# Design review: a minibinder against the Spo0A C-terminal domain

The binder covered the last helix of its target, the C-terminal domain of sporulation initiation factor Spo0A from unclassified Caudoviricetes. This surface offered leucine and isoleucine side chains, flanked by a tyrosine-bearing loop and a loop carrying tryptophan and glutamates.

Target sequence: MNNRDEIKQELIGLGFNVNSKGIAYFIDAIEYIKENTLEWETMTIYEFIAKKHNSTISRVERTMRFAIEPAIKNIQEKYRYYYKINTSKFLNLIRIQMI

Starting binder, 90 residues: MSDRREIRRAVEALSEASKSSDREERAEGFENFLRTLRRLRGAGADSEELRQALRRAFMLRIINSSDSELRYYYRLVQSFRRELRRERAQ

Folding the sequences together gives this model.
Amino acid sequence: MNNRDEIKQELIGLGFNVNSKGIAYFIDAIEYIKENTLEWETMTIYEFIAKKHNSTISRVERTMRFAIEPAIKNIQEKYRYYYKINTSKFLNLIRIQMI
Amino acid sequence: MSDRREIRRAVEALSEASKSSDREERAEGFENFLRTLRRLRGAGADSEELRQALRRAFMLRIINSSDSELRYYYRLVQSFRRELRRERAQ
Repeated sequence: MNNRDEIKQELIGLGFNVNSKGIAYFIDAIEYIKENTLEWETMTIYEFIAKKHNSTISRVERTMRFAIEPAIKNIQEKYRYYYKINTSKFLNLIRIQMI
Repeated sequence: MSDRREIRRAVEALSEASKSSDREERAEGFENFLRTLRRLRGAGADSEELRQALRRAFMLRIINSSDSELRYYYRLVQSFRRELRRERAQ
């Protein structure tokens, strides 16, 4: 099973909708973080995804914000992070796993 | 010495510094924490316990830090991890 498939299955397990455009963007974001461990800016990640998909930063941000909504409770439980979750906070929680 | 006890005390001190509304006090607290971990590493502390302490430290910062603050802290953490890898390669 390749790396993108593993990321996808983890996201589905957290409650991301498999049919959403946003799950693909999160797969791209997590791949980017794993390959660019010193790159931190969420805006840079949005720029990368926007270029890859011929979209805009604003559209990518909205798509990802919508896509994470059904997964918030499971993310909070997995990381024992019982505060408001947005895209940036989730990606930071992913980064902790790489320490 | 009890490395776990020193690590616990360092995390407690970091938790207190994390409550400050002063960005400089929060940064100093994190820097002091890393200085403690470097000392413990030099004294032979277990690498996985040090790594777990770093994860705990970063988690404490996510709650109350801006993205630019978190970037700074993460760069410091990654510098520490590179030092660990360099030592293994020797």

The binder's third and fourth helices lay against target Trp40, Ile96 and the terminal Ile99, while the loop between them reached target Tyr83. All structures and binding outcomes here were computed, and none was measured. Each design was compared with its parent, the best design up to that point.

## The helices over Trp40 and the target's last helix

The L70R variant was predicted to lose affinity for the target. Binder Leu70, in helix 4, had rested against target Trp40, and the variant could not be placed reliably. A charged side chain probably suited this packing site poorly.

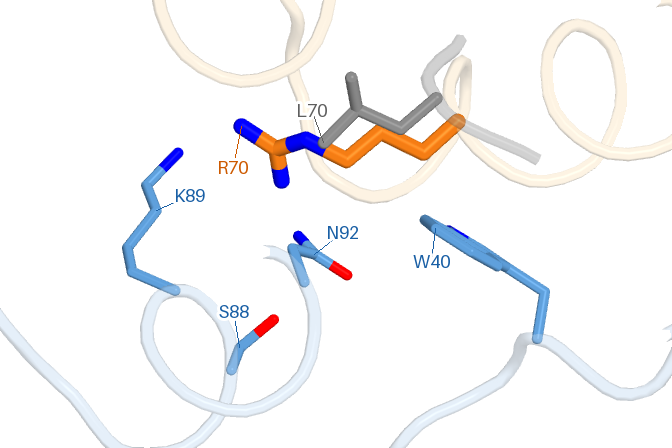
L70R laid onto the parent's pose near target Trp40 and Asn92, with the old side chain gray, the new one orange and target residues blue. Throughout, dashed lines are the polar contacts of just the one model drawn; the text counts only contacts that most of the models share.

Modelled affinity decreased following R55F. In helix 3, binder Arg55 had touched target Ile96 and Ile99 and hydrogen-bonded to the latter's backbone. Phenylalanine cannot donate that bond, a plausible cost, although its own position was uncertain.

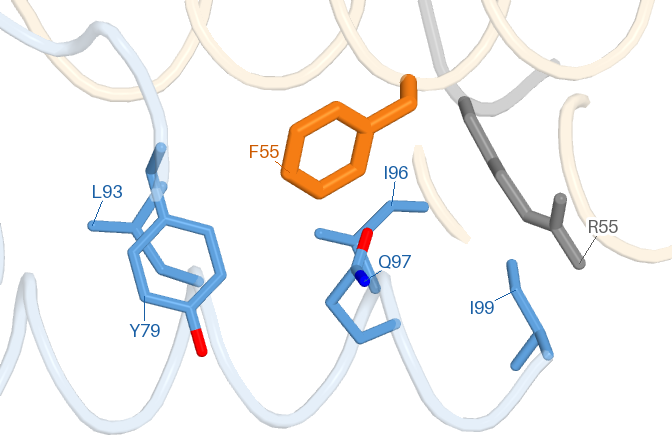
R55F beside target Ile96 and Ile99.

R51S, placed in the parent, left predicted binding about where it was. Binder Arg51, also in helix 3, had leaned on target Ile99, a contact that seemed dispensable. The serine design had no dependable pose and was not carried forward.

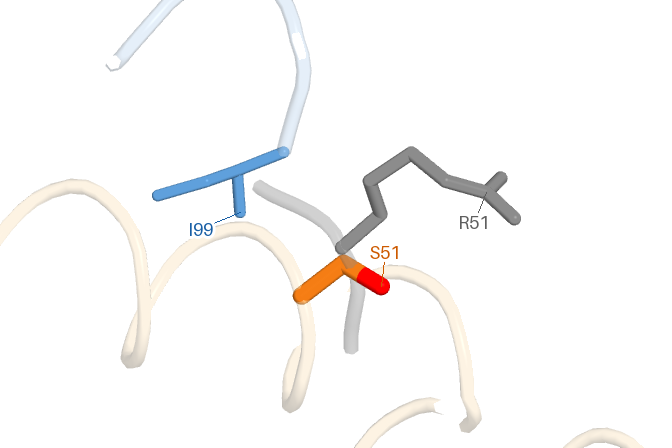
R51S beside target Ile99.

Introduced together into helix 4, D67Y and R82F compromised computed affinity. Binder Asp67 had hydrogen-bonded to target Ser88 and, through its backbone, to Trp40, whereas binder Arg82 had no consistent partner. Losing the small polar aspartate was the likelier cause, but the edits were not separated and the new contacts were unresolved.

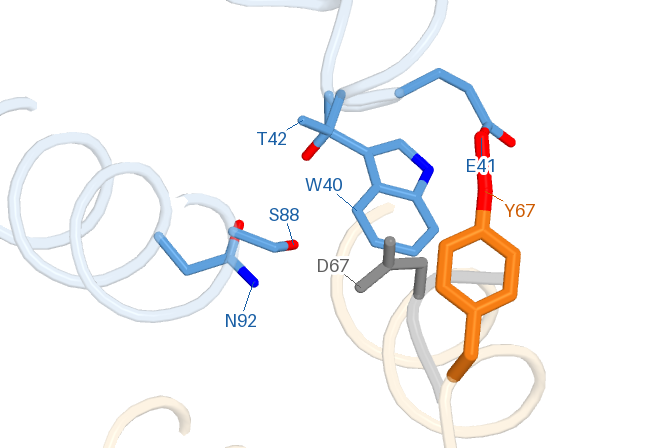
D67Y near target Trp40, Thr42 and Ser88.

The Y74S variant was expected to bind more weakly. Binder Tyr74 had reached from helix 4 to target Trp40, Arg95 and Ile99. Serine was presumably too short to span them, though no trustworthy arrangement emerged.

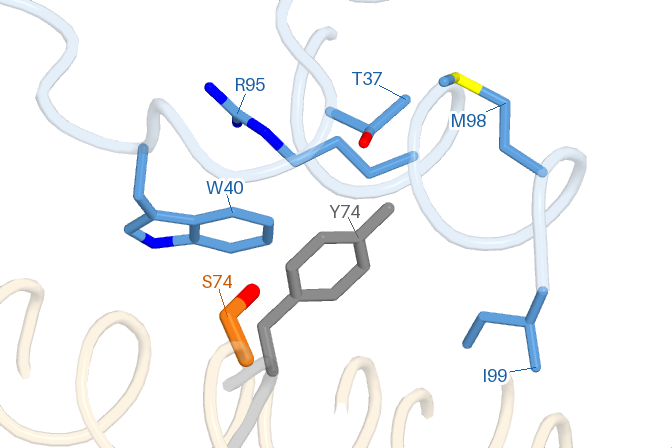
Y74S laid onto the parent's pose near target Trp40, Arg95 and Ile99.

Predicted affinity fell following R51L with R55W. Both binder arginines had met target Ile99, and their nonpolar replacements left the docking uncertain. Removing positive charge near the target's terminal carboxylate may have hurt, but neither edit was tested alone.

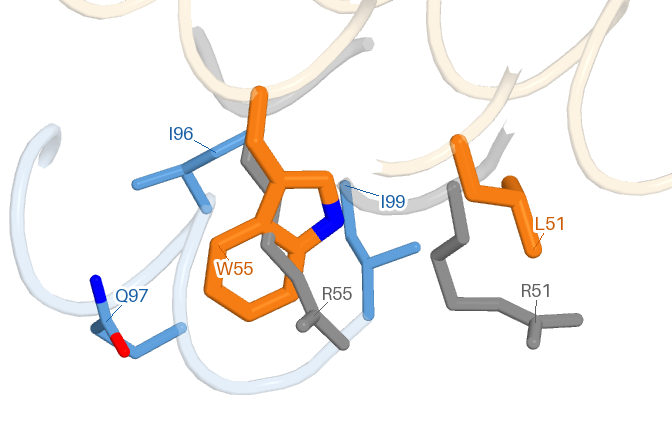
R55W and R51L near target Ile96 and Ile99.

I62R shifted modelled binding unfavorably. At the end of helix 3, binder Ile62 had nestled among target Tyr81, Asn92 and Ile96, its backbone bonded to Lys89. Arginine yielded no reliable complex and was probably too long and polar for that niche.

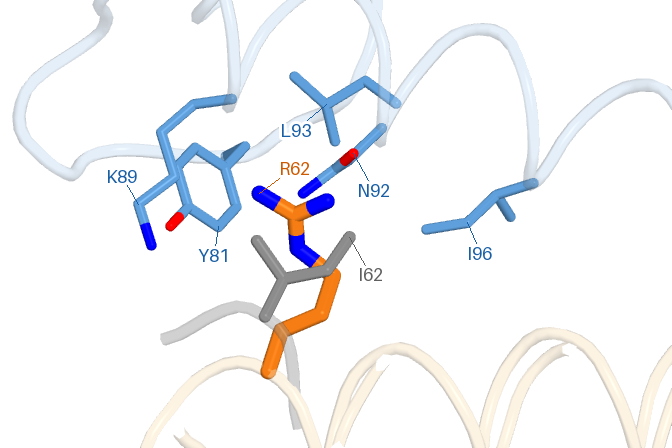
I62R among target Tyr81, Asn92 and Ile96.

Combining R55F with Y74H gave a lower computed affinity. The edits removed the binder arginine bonded to target Ile99 and shrank the ring against target Trp40 and Arg95, leaving the pose unsettled. Since R55F had already fared worse alone, histidine's share was unknown.

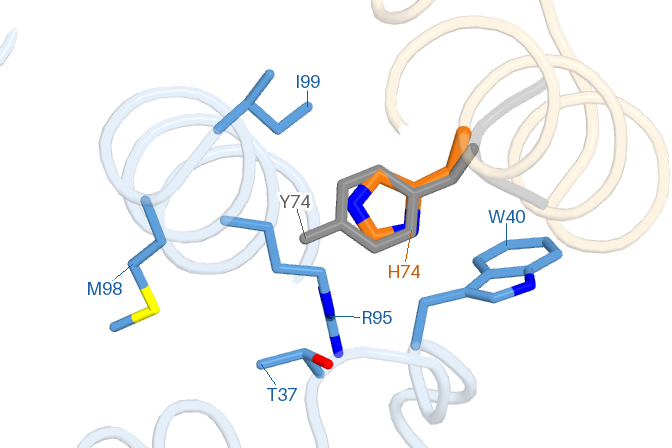
Y74H near target Trp40, Arg95 and Ile99.

The V77E variant was predicted to give up affinity. Binder Val77, in helix 4, had made a nonpolar contact with target Ile99. Glutamate could not be located with confidence, but its charge would likely suit neither that side chain nor the terminal carboxylate.

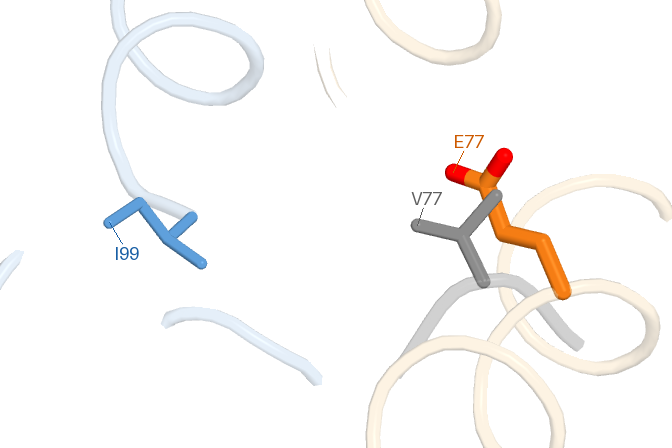
V77E beside target Ile99.

Expected affinity declined following L54F with V77P. Binder Leu54 and Val77 had approached target Ile99 from helices 3 and 4. Phenylalanine may have crowded the site, or proline may have disrupted helix 4; without a dependable structure, the cause stayed open.

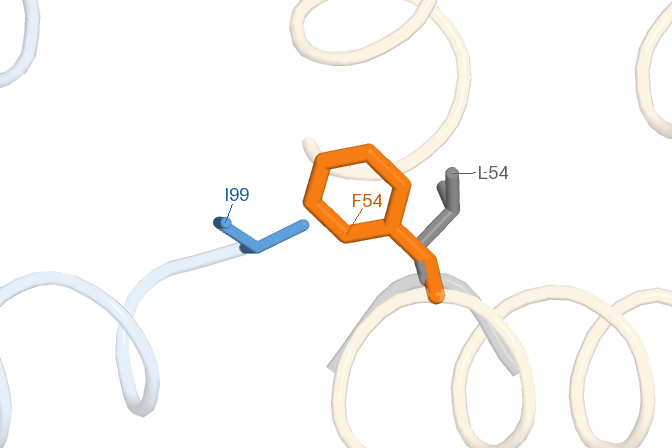
L54F beside target Ile99.

## The connecting loop and binder position 74

I63P, placed in a parent that was still the starting binder, shifted predicted binding favorably by a large margin. Binder Ile63 had touched target Tyr83, and proline reached both Tyr81 and Tyr83. Binder Tyr74 and Gln78 also gained hydrogen bonds to the backbones of target Arg95 and Met98, respectively. Proline sits well against aromatic rings and may have stiffened the loop, helping to seat helix 4. This design became the parent.

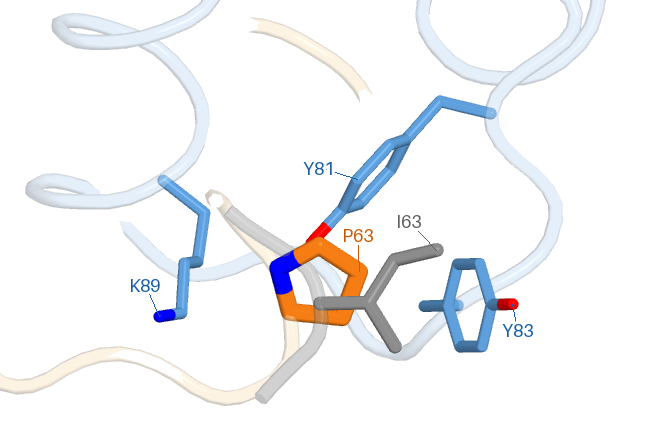
I63P beside target Tyr81 and Tyr83.

Introducing P63L and Y74R severely compromised modelled affinity. The binder gave up both the proline against the target's tyrosines and the ring against target Trp40, Arg95 and Ile99. No credible pose remained, and either loss could have contributed.

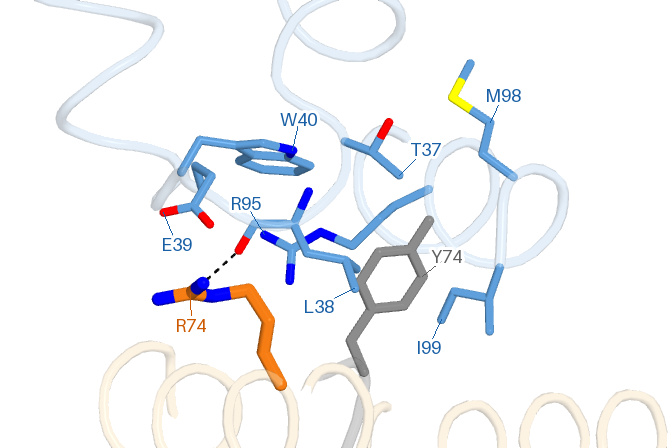
Y74R near target Trp40, Arg95 and Ile99.

The Y74L variant lost predicted affinity. Leucine kept contact with target Trp40 and reached Leu38, but no longer touched Arg95 or Ile99 or bonded to the Arg95 backbone. Binder Gln78 traded its bond to target Met98 for contact with Leu38, and binder Arg55 lost its packing against target Ile99. Hydrophobicity alone apparently could not replace tyrosine's reach and hydroxyl.

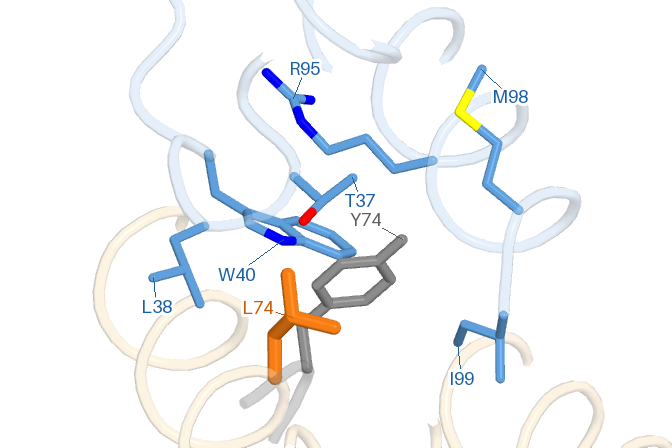
Y74L near target Leu38, Trp40 and Arg95.

Computed affinity dropped sharply following Y74E. Glutamate might have paired with target Arg95, but no reliable geometry supported that idea. As with serine and leucine, the loss of tyrosine's broad ring was a likely cause.

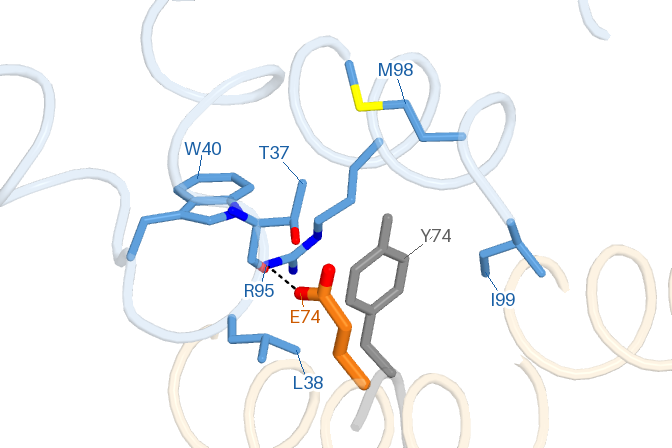
Y74E near target Trp40, Arg95 and Ile99.

## Helix 4 from the Glu41 loop to the target's terminus

R71L and R81K together moved predicted binding strongly in the favorable direction. Binder Arg71 had lain against target Trp40 and formed a salt bridge with Glu41; leucine simply packed against Glu41. Binder Lys81 kept arginine's contact with target Ile99 and added a bond to the Met98 backbone.

Binder Phe58, Leu70 and Tyr74 all left target Trp40. Meanwhile, Phe58 reached target Arg95, and binder Asp67 gained contact with target Glu41 and a bond to the Thr42 backbone. This rearrangement may have explained the gain, though neither edit could be credited alone. Both joined I63P in the new parent.

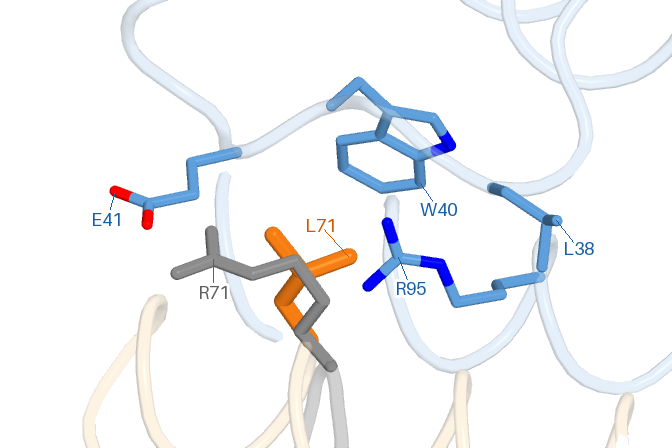
R71L near target Trp40 and Glu41.

## The face of the target's last helix

Introduced into this parent, S2R and R55K weakened modelled affinity. Binder position 2, in helix 1, had no steady target partner before or after, and Lys55 kept the contacts with target Ile96 and Ile99. However, binder Asp67 and Tyr74 lost their bonds to the backbones of target Thr42 and Thr37, respectively, suggesting an indirect effect of either edit.

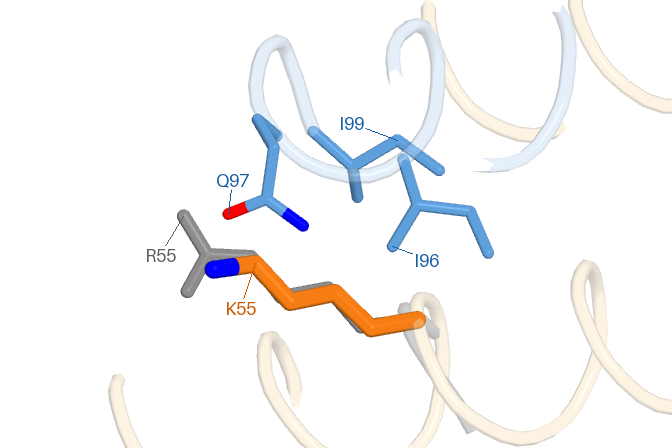
R55K beside target Ile96 and Ile99.

The L70M variant was predicted to bind less tightly. Methionine touched target Asn92 as leucine had, but hydrogen bonds from binder Ser65 to target Lys89 and from binder Tyr74 to target Thr37 disappeared. Branched leucine may have braced the region better than a longer, flexible side chain.

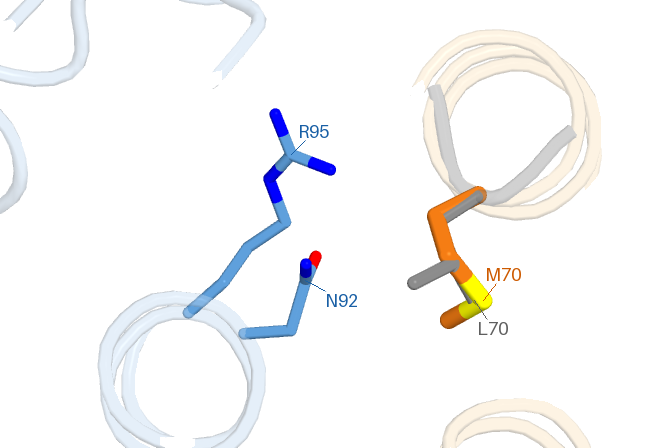
L70M beside target Asn92 and Arg95.

Computed affinity decreased following I62L. Leucine retained target Tyr81, Lys89, Asn92 and Leu93 but missed Ile96. Binder Met59 also parted from target Tyr79, and binder Leu70 from target Asn92. The niche appeared to select for isoleucine's shape as well as its hydrophobicity.

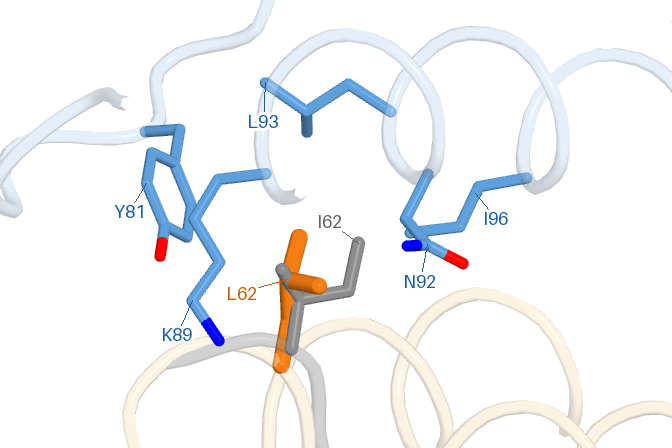
I62L among target Tyr81, Leu93 and Ile96.

## The interface as a whole

The best design carried I63P, R71L and R81K. It was predicted to bind far better than the starting binder, and its interface was modelled with confidence.

Final sequence: MSDRREIRRAVEALSEASKSSDREERAEGFENFLRTLRRLRGAGADSEELRQALRRAFMLRIPNSSDSELLYYYRLVQSFKRELRRERAQ

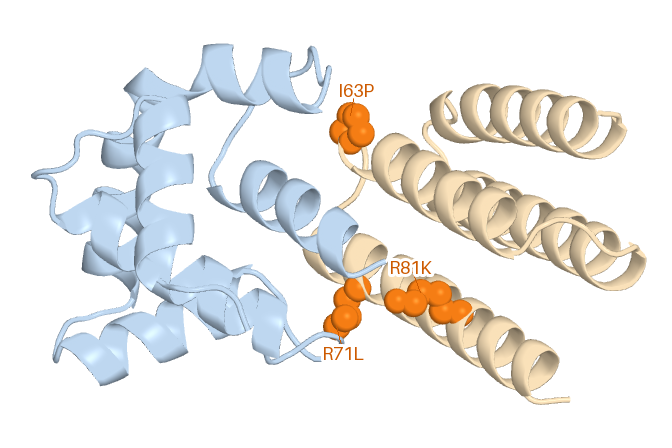
The final complex, with the target pale blue, the binder pale orange and side chains that differ from the start as orange spheres.

The predictions favored a binder with proline at 63 against target Tyr81 and Tyr83, isoleucine at 62 reaching target Ile96, and tyrosine at 74 spanning target Thr37, Leu38, Arg95 and Ile99. They also favored keeping binder Arg55, Leu70 and Val77, and adopting Leu71 and Lys81 as a pair. Binder Asp67 supplied hydrogen bonds to target Thr42 and Ser88, though it was never edited alone. Binder Phe58 and Met59 provided broad nonpolar packing but went untested, while position 51 tolerated serine in the starting binder.

The predictions argued against adding charge at binder positions 62, 70, 74 or 77, placing an aromatic ring at 55, or replacing the ring at 74. Even conservative edits at 62 and 70 cost predicted affinity, so these sites seemed to need nonpolar side chains of a particular shape.